# Designing a nanobody against a Cupin 2 barrel protein

The target is a Cupin 2 conserved barrel domain-containing protein from Gammaproteobacteria.

Target sequence: MRRLLILSLFASLALAADLPDPLDAGWNGNAVCEKLHEDARQRVLRCVFPPGGGHVRHFHAAHFGYILEGGRMQITDARGTRVQSLTSGASWTSDGVAWHEVLNVGETTSSYLIVEPK

Starting nanobody, numbered sequentially along the chain: QVQLVESGGGLVQAGGSLRLSCAASGNISSLNLMGWYRQTPGSQRELVATIFRSGGNYAGNTNYVDSVKGRFTISGDNAKNTVYLQMSSLKPEDTAVYYCNLVQFGGSFAPADSYWGQGTQVTVSS

The predicted pose of the binder on its target:
Amino acid sequence: MRRLLILSLFASLALAADLPDPLDAGWNGNAVCEKLHEDARQRVLRCVFPPGGGHVRHFHAAHFGYILEGGRMQITDARGTRVQSLTSGASWTSDGVAWHEVLNVGETTSSYLIVEPK
Amino acid sequence: QVQLVESGGGLVQAGGSLRLSCAASGNISSLNLMGWYRQTPGSQRELVATIFRSGGNYAGNTNYVDSVKGRFTISGDNAKNTVYLQMSSLKPEDTAVYYCNLVQFGGSFAPADSYWGQGTQVTVSS
Repeated sequence: MRRLLILSLFASLALAADLPDPLDAGWNGNAVCEKLHEDARQRVLRCVFPPGGGHVRHFHAAHFGYILEGGRMQITDARGTRVQSLTSGASWTSDGVAWHEVLNVGETTSSYLIVEPK
Repeated sequence: QVQLVESGGGLVQAGGSLRLSCAASGNISSLNLMGWYRQTPGSQRELVATIFRSGGNYAGNTNYVDSVKGRFTISGDNAKNTVYLQMSSLKPEDTAVYYCNLVQFGGSFAPADSYWGQGTQVTVSS
């Protein structure tokens, strides 16, 4: 008697509504971002990454970013994994991120502001 | 237009203290980030400390580069639109030109406006 075991591997597709936002996403049970400001027009977060600290998989709404402390951040998203060098005082805009996760692979703390319009 | 006027730089012995001031004037939003950067010849400007202002208050939202934590304190005076950098336990490696910076957020996807002071020299002798 041979039992045929069919192992069905289902890739878990995370829906955007199921992922945490940056404020709710953490690292090793600790918050990564703190809310500095919120009004009817915008929310402002500060996100801080000690060396080896990351941000578990999360989404972003459209936002403006501003780098406080630069460094080397590993970013993983649908395109794969890459390392970006962050420069203090640099900024970016984004129409949103369906999902990504990040890791500080540098030797110093990295941090940035996220400004989310409403 | 925003103007930033720095003061308080100078020569000090290692282990000493200095207090830098940055007075901001002009059309300043209630939502802004003020801070200090420093630069030595041949290097890029380095962040030192920042303080976030929300609703006209500099309450408790500070950030420091690792090398100055525990030695430098940034604070603000809302009535004067002024931020201060209290520097203590100064080391020769803190020698640099210190620049005040102000970033205001436009409340939309527009890029933030960034303003710089002229710089003030801090020299720490051994």

All structures and binding effects described here are predicted by computer, and none has been measured in a laboratory.

## Trial 1

What do L31I and L33E do in the nanobody's CDR1? L31 rests against the target's H37 and Q42, and L33 against its Y66 and L113.

Prediction: Computed binding goes down sharply, and the variant cannot be placed reliably on the target. Putting a charge beside the greasy L113 is the likelier cause, although the two mutations are not separated.

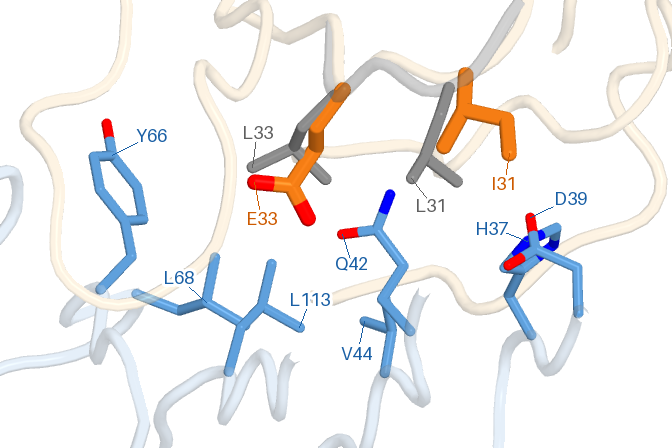
L31I and L33E on the earlier pose near target H37, Q42, Y66 and L113, with old side chains gray, new ones orange and target residues blue. Each close-up shows one of several predicted models, with close polar atoms joined by dashes; the text counts only contacts that most of the models share.

## Trial 2

How does L33I fare with V103L and F109T in CDR3? L33 touches target Y66 and L113, V103 meets Y66, and F109 lies against A62, H63 and P117.

Prediction: The variant scores about level with the baseline, still the starting design, which stays. I33 keeps only L113, L103 adds F64, and T109 has no lasting contact. Gains and losses may cancel.

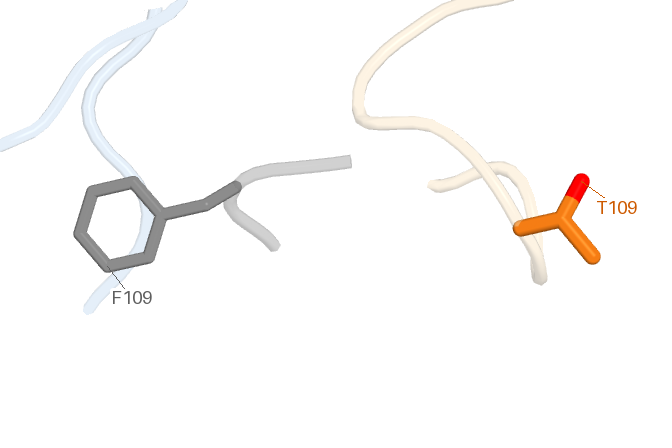
F109T, with the old binder laid onto the new pose and no target residue close enough to draw.

## Trial 3

What follows from L33H and the CDR2 mutation F52N? L33 contacts target Y66 and L113, while F52 covers L36, H37 and V44.

Prediction: This pair comes out far behind, without a dependable binding pose. Both mutations put polar groups against largely nonpolar surface, probably giving up the benefit of burying it.

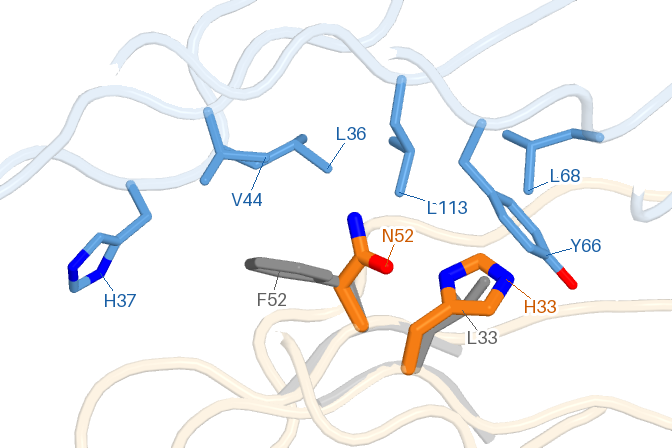
F52N and L33H on the earlier pose near target L36, H37, V44, Y66 and L113.

## Trial 4

What is the effect of S54V in CDR2 and G107L in CDR3? S54 hydrogen-bonds to target H37, and G107 has no consistent partner.

Prediction: The variant is expected to be a weaker binder. V54 leans on H37, while L107 only grazes target R41, Q42 and P117. These contacts may not repay the loss of a hydrogen bond and of glycine's flexibility.

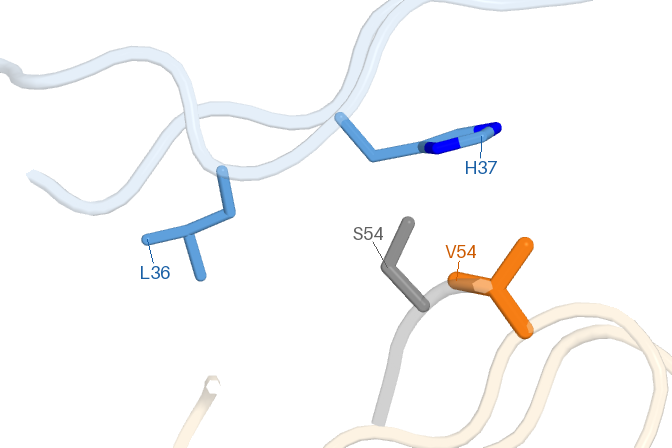
S54V beside target L36 and H37.

## Trial 5

How do T50D and S54E change things in CDR2? T50 brushes target L68, and S54 has its hydrogen bond to H37.

Prediction: The pair scores far below the baseline and yields no trustworthy pose. Carboxylates are costly to strip of water, so an aspartate beside L68 is a plausible problem, though E54 may contribute.

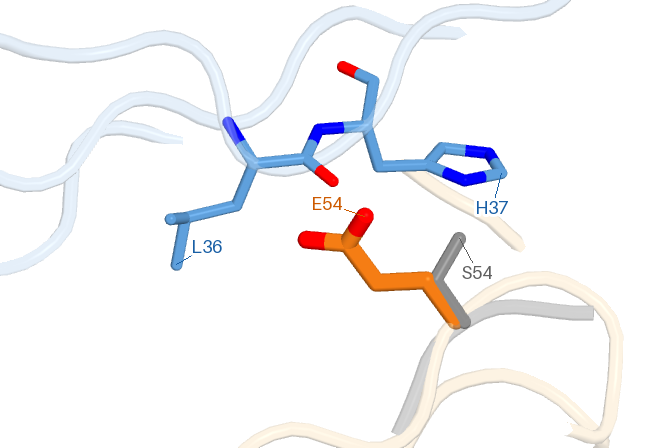
S54E on the earlier pose beside target L36 and H37.

## Trial 6

What comes of L33M with F105I in CDR3? L33 sits against target Y66 and L113, and F105 against F64 and V115.

Prediction: The variant comes out ahead and becomes the baseline. M33 now touches L68 and L113, and I105 touches V44 and V115. Both remain hydrophobic, and a flexible methionine or a more compact isoleucine may fit this surface better. Neither can be credited alone.

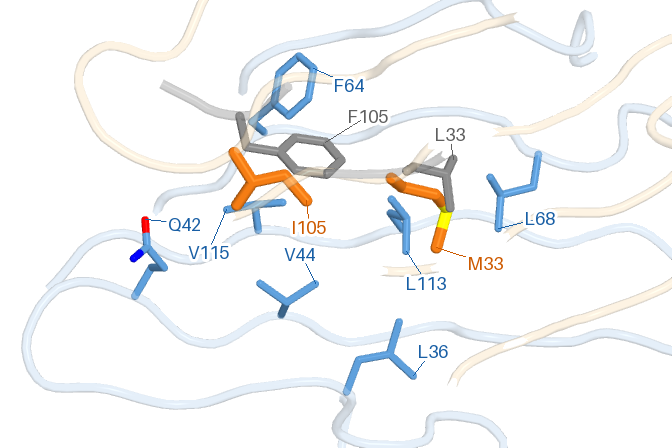
F105I and L33M among target V44, F64, L68, L113 and V115.

## Trial 7

What happens with S54R and G107E? S54 started with a hydrogen bond to target H37, and G107 now just reaches R41.

Prediction: Computed binding goes up, and both mutations join the baseline. R54 lies against H37, and E107 forms a salt bridge with R41. Arginine's long side chain and the new charge pair are both possible sources of the gain.

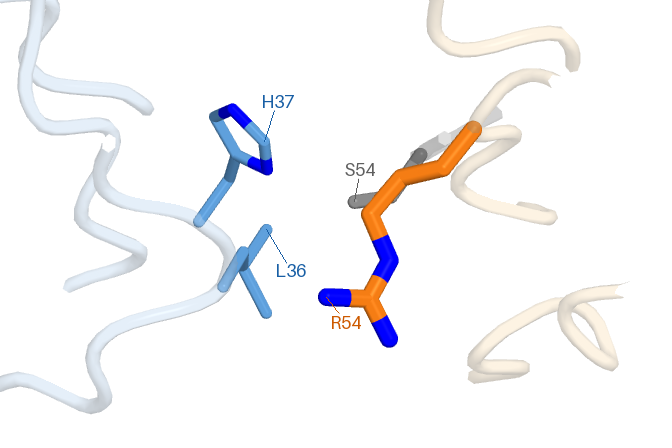
S54R next to target L36 and H37.

## Trial 8

How do E107R and P111G play out in CDR3? E107 holds the salt bridge to target R41, and P111 rests on F64 and T93.

Prediction: Computed binding is essentially unchanged, so the baseline is kept. R107 has no regular partner, and G111 only skims target F64 and S91. The lost contacts do not explain a tie, but it suggests that the salt bridge is dispensable.

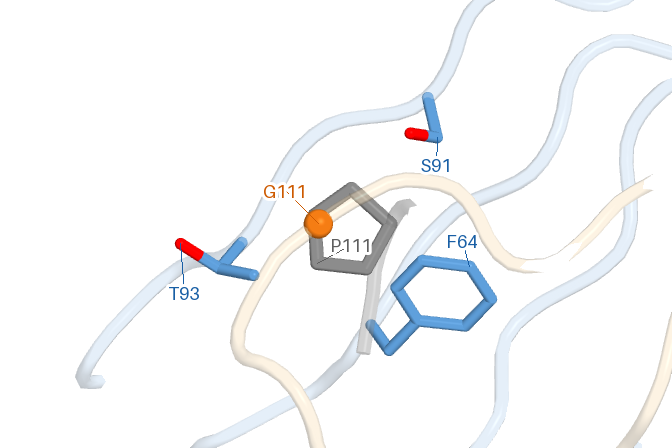
P111G near target F64, S91 and T93.

## Trial 9

What do M33Q, R54A and V103F do together? M33 contacts target L68 and L113, R54 contacts H37, and V103 contacts Y66.

Prediction: They are predicted to diminish binding greatly, leaving the pose uncertain. Glutamine is close to methionine in size but polar, alanine offers H37 little surface, and phenylalanine may crowd Y66. Any of these could be responsible.

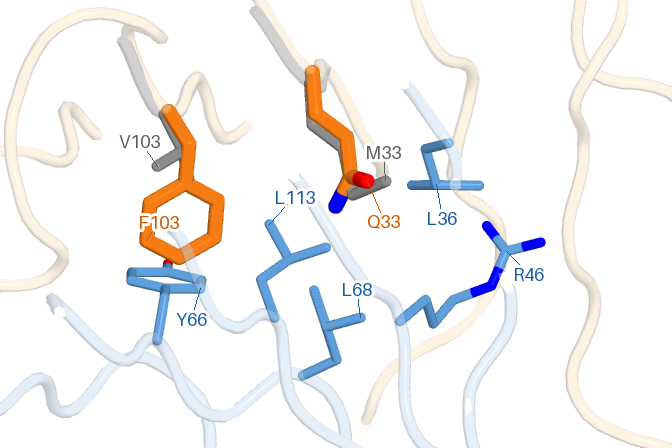
M33Q and V103F on the earlier pose near target Y66, L68 and L113.

## Trial 10

Where do F52P and G106I lead? F52 spans target L36, H37 and V44, while G106 in CDR3 lightly touches Q42.

Prediction: The variant falls far behind, and no convincing pose emerges. Proline cannot cover what an aromatic ring does, and both mutations restrict the backbone, so the loops may also change shape.

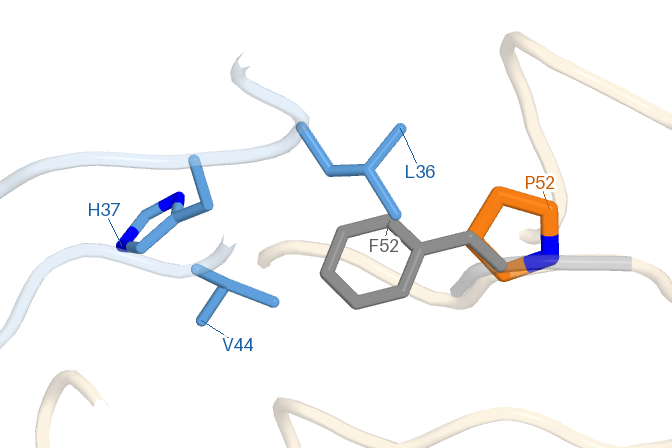
F52P on the earlier pose by target L36, H37 and V44.

## Trial 11

How does CDR3 respond to V103L, E107G and A110W? V103 touches target Y66, E107 pairs with R41, and A110 grazes F64.

Prediction: The trio is predicted to boost binding and is carried forward as the baseline. L103 reaches both F64 and Y66, W110 settles against target P117, and G107 loses the salt bridge. Around target L68, the nanobody's L47 gains contact, M33 loses it, and Y37 gives up a hydrogen bond to the backbone. Added hydrophobic burial probably outweighs the losses, though no single mutation is isolated.

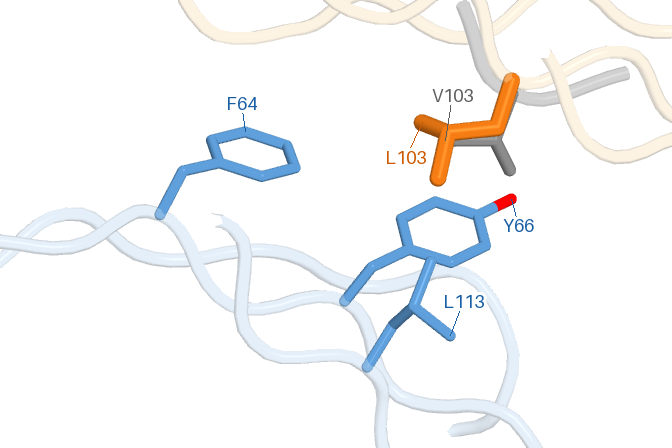
V103L with target F64, Y66 and L113.

## Trial 12

What results from T50E and R54V? T50 sits at the edge of target L68, and R54 lies along H37.

Prediction: A much weaker binder is expected, with no reliable placement. As in trial 5, an acid beside L68 is suspect, but valine at 54 also appeared in trial 4's setback, so the cause remains open.

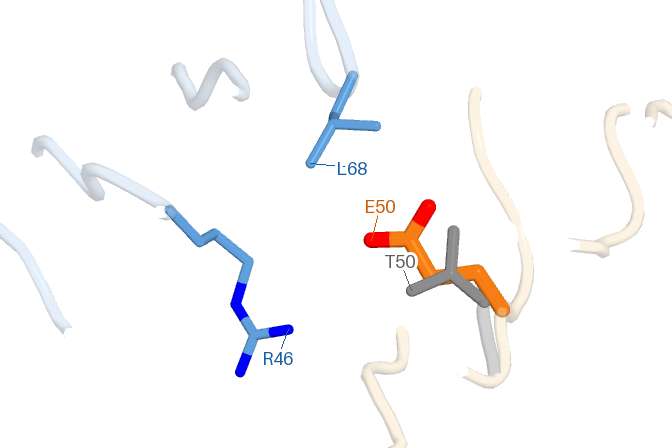
T50E on the earlier pose near target R46 and L68.

## Trial 13

What is the effect of M33Q with F52R? M33 touches target L113, and F52 touches L36, H37 and V44.

Prediction: Computed binding drops steeply, and the pose is unresolved. Two hydrophobic contacts turn polar, as in trial 3, and arginine may additionally be repelled by the target's nearby R46.

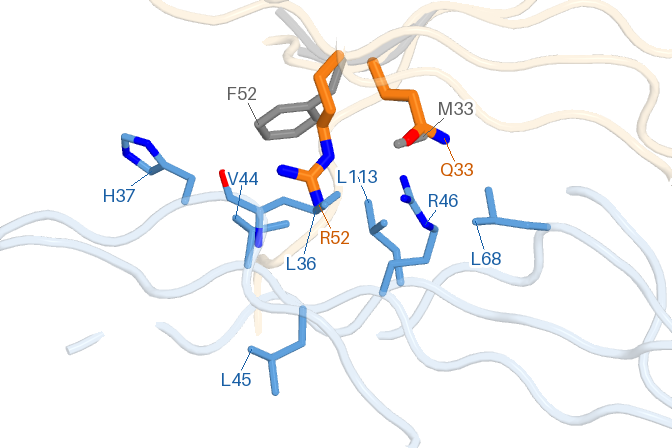
F52R and M33Q on the earlier pose near target L36, H37, V44, R46 and L113.

## Trial 14

How do T50I, F52Y and P111I compare with the baseline? T50 brushes target L68, F52 covers L36, H37 and V44, and P111 meets F64.

Prediction: The variant scores below the baseline. I50 presses on L68 and I111 reaches F64, V115 and P117, but Y52 retains only L36. The nanobody's Y37 gains a hydrogen bond to target Y66, while N61 and N63 lose target R46 and W110 loses P117. The new side chains seem to displace useful contacts.

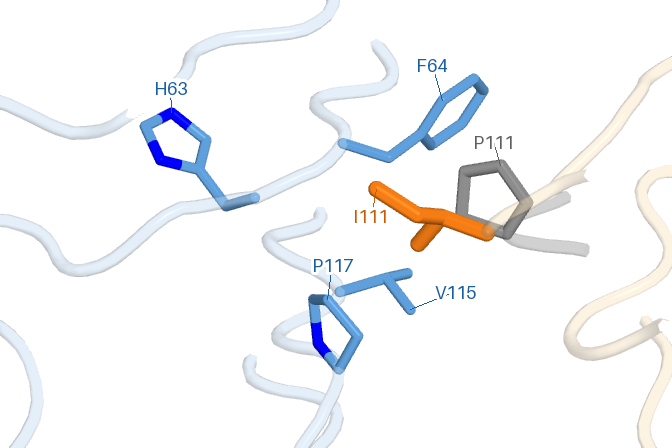
P111I among target H63, F64, V115 and P117.

## Trial 15

What do L103F and G106S bring? L103 lies against target F64 and Y66, and G106 skims Q42.

Prediction: The pair comes out far behind. F103 keeps both partners and adds target L113, M33 regains L68, and S106 still skims Q42. These contacts do not account for the drop; a crowded ring or a loop strained by losing glycine might.

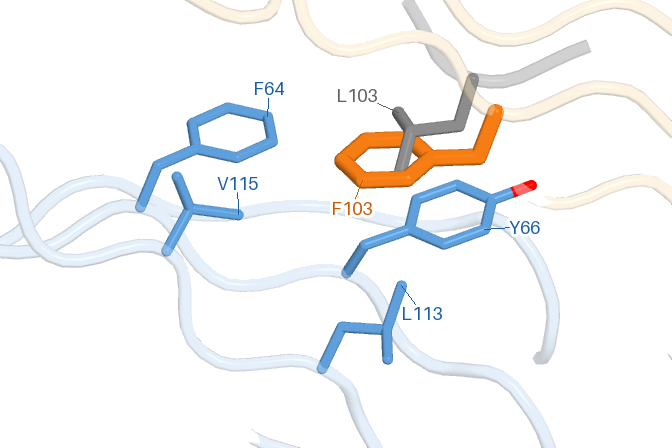
L103F with target F64, Y66, L113 and V115.

## Trial 16

What happens with L31R and the CDR3 mutation N101E? L31 contacts target H37 and Q42, and N101 hydrogen-bonds to Y66.

Prediction: Computed binding goes far down, with no credible pose. Arginine replaces a compact nonpolar contact, and glutamate may bury a charge where a shorter, neutral amide fitted. Their separate effects are unknown.

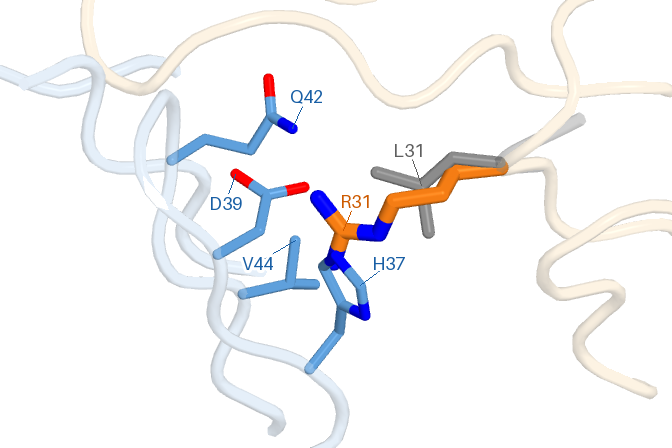
L31R on the earlier pose near target H37, D39, Q42 and V44.

## Trial 17

How do T50K and W110F fare? T50 makes slight contact with target L68, and W110 rests on P117.

Prediction: The variant scores far below the baseline and cannot be positioned with confidence. A charge beside L68 is again the likelier cause, since even alanine at 110 supported a pose, although the smaller ring may cost something too.

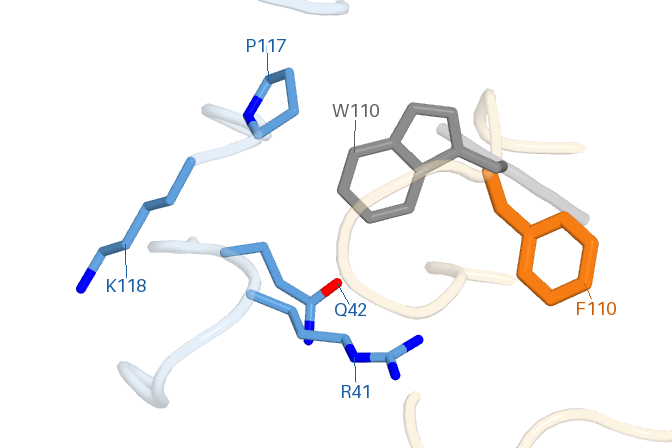
W110F on the earlier pose near target R41, Q42, P117 and K118.

## The overall best design

The design from trial 11 is the best, carrying L33M, S54R, V103L, F105I and A110W, with position 107 back to glycine. It is predicted to bind far better than the start, and its interface is modelled with confidence.

Final nanobody: QVQLVESGGGLVQAGGSLRLSCAASGNISSLNMMGWYRQTPGSQRELVATIFRRGGNYAGNTNYVDSVKGRFTISGDNAKNTVYLQMSSLKPEDTAVYYCNLLQIGGSFWPADSYWGQGTQVTVSS

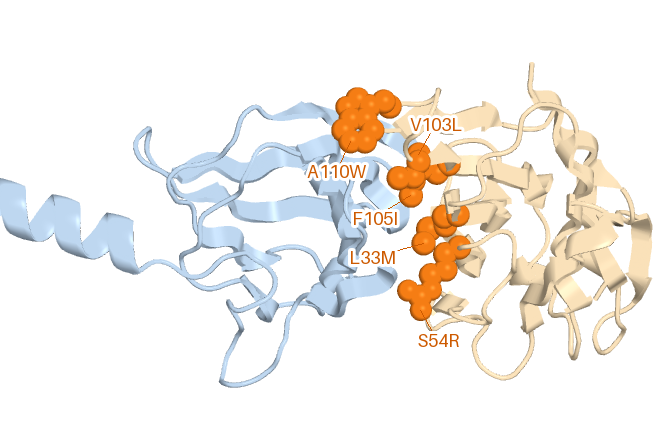
The final complex, with the target pale blue, the binder pale orange and side chains that differ from the start as orange spheres.

## What this target wants from a binder

The predictions favor well-fitted hydrophobic side chains over the target's strands. Nanobody F52 covers target L36, H37 and V44, M33 meets L113, L103 spans F64 and Y66, and I105 sits on V44 and V115. Around these, they favor keeping L31 and R54 against target H37, the large W110 ring on P117, and neutral hydrogen bonds from N101 to target Y66 and N61 to target R46. The salt bridge to target R41 appears optional.

They disfavor polar or charged residues at nanobody positions 33 and 52, either charge at 50, phenylalanine at 103, and replacing G106. Because mutations always came in groups, these are patterns rather than isolated effects. Added contacts can accompany weaker computed binding, so fit appears to matter more than bulk.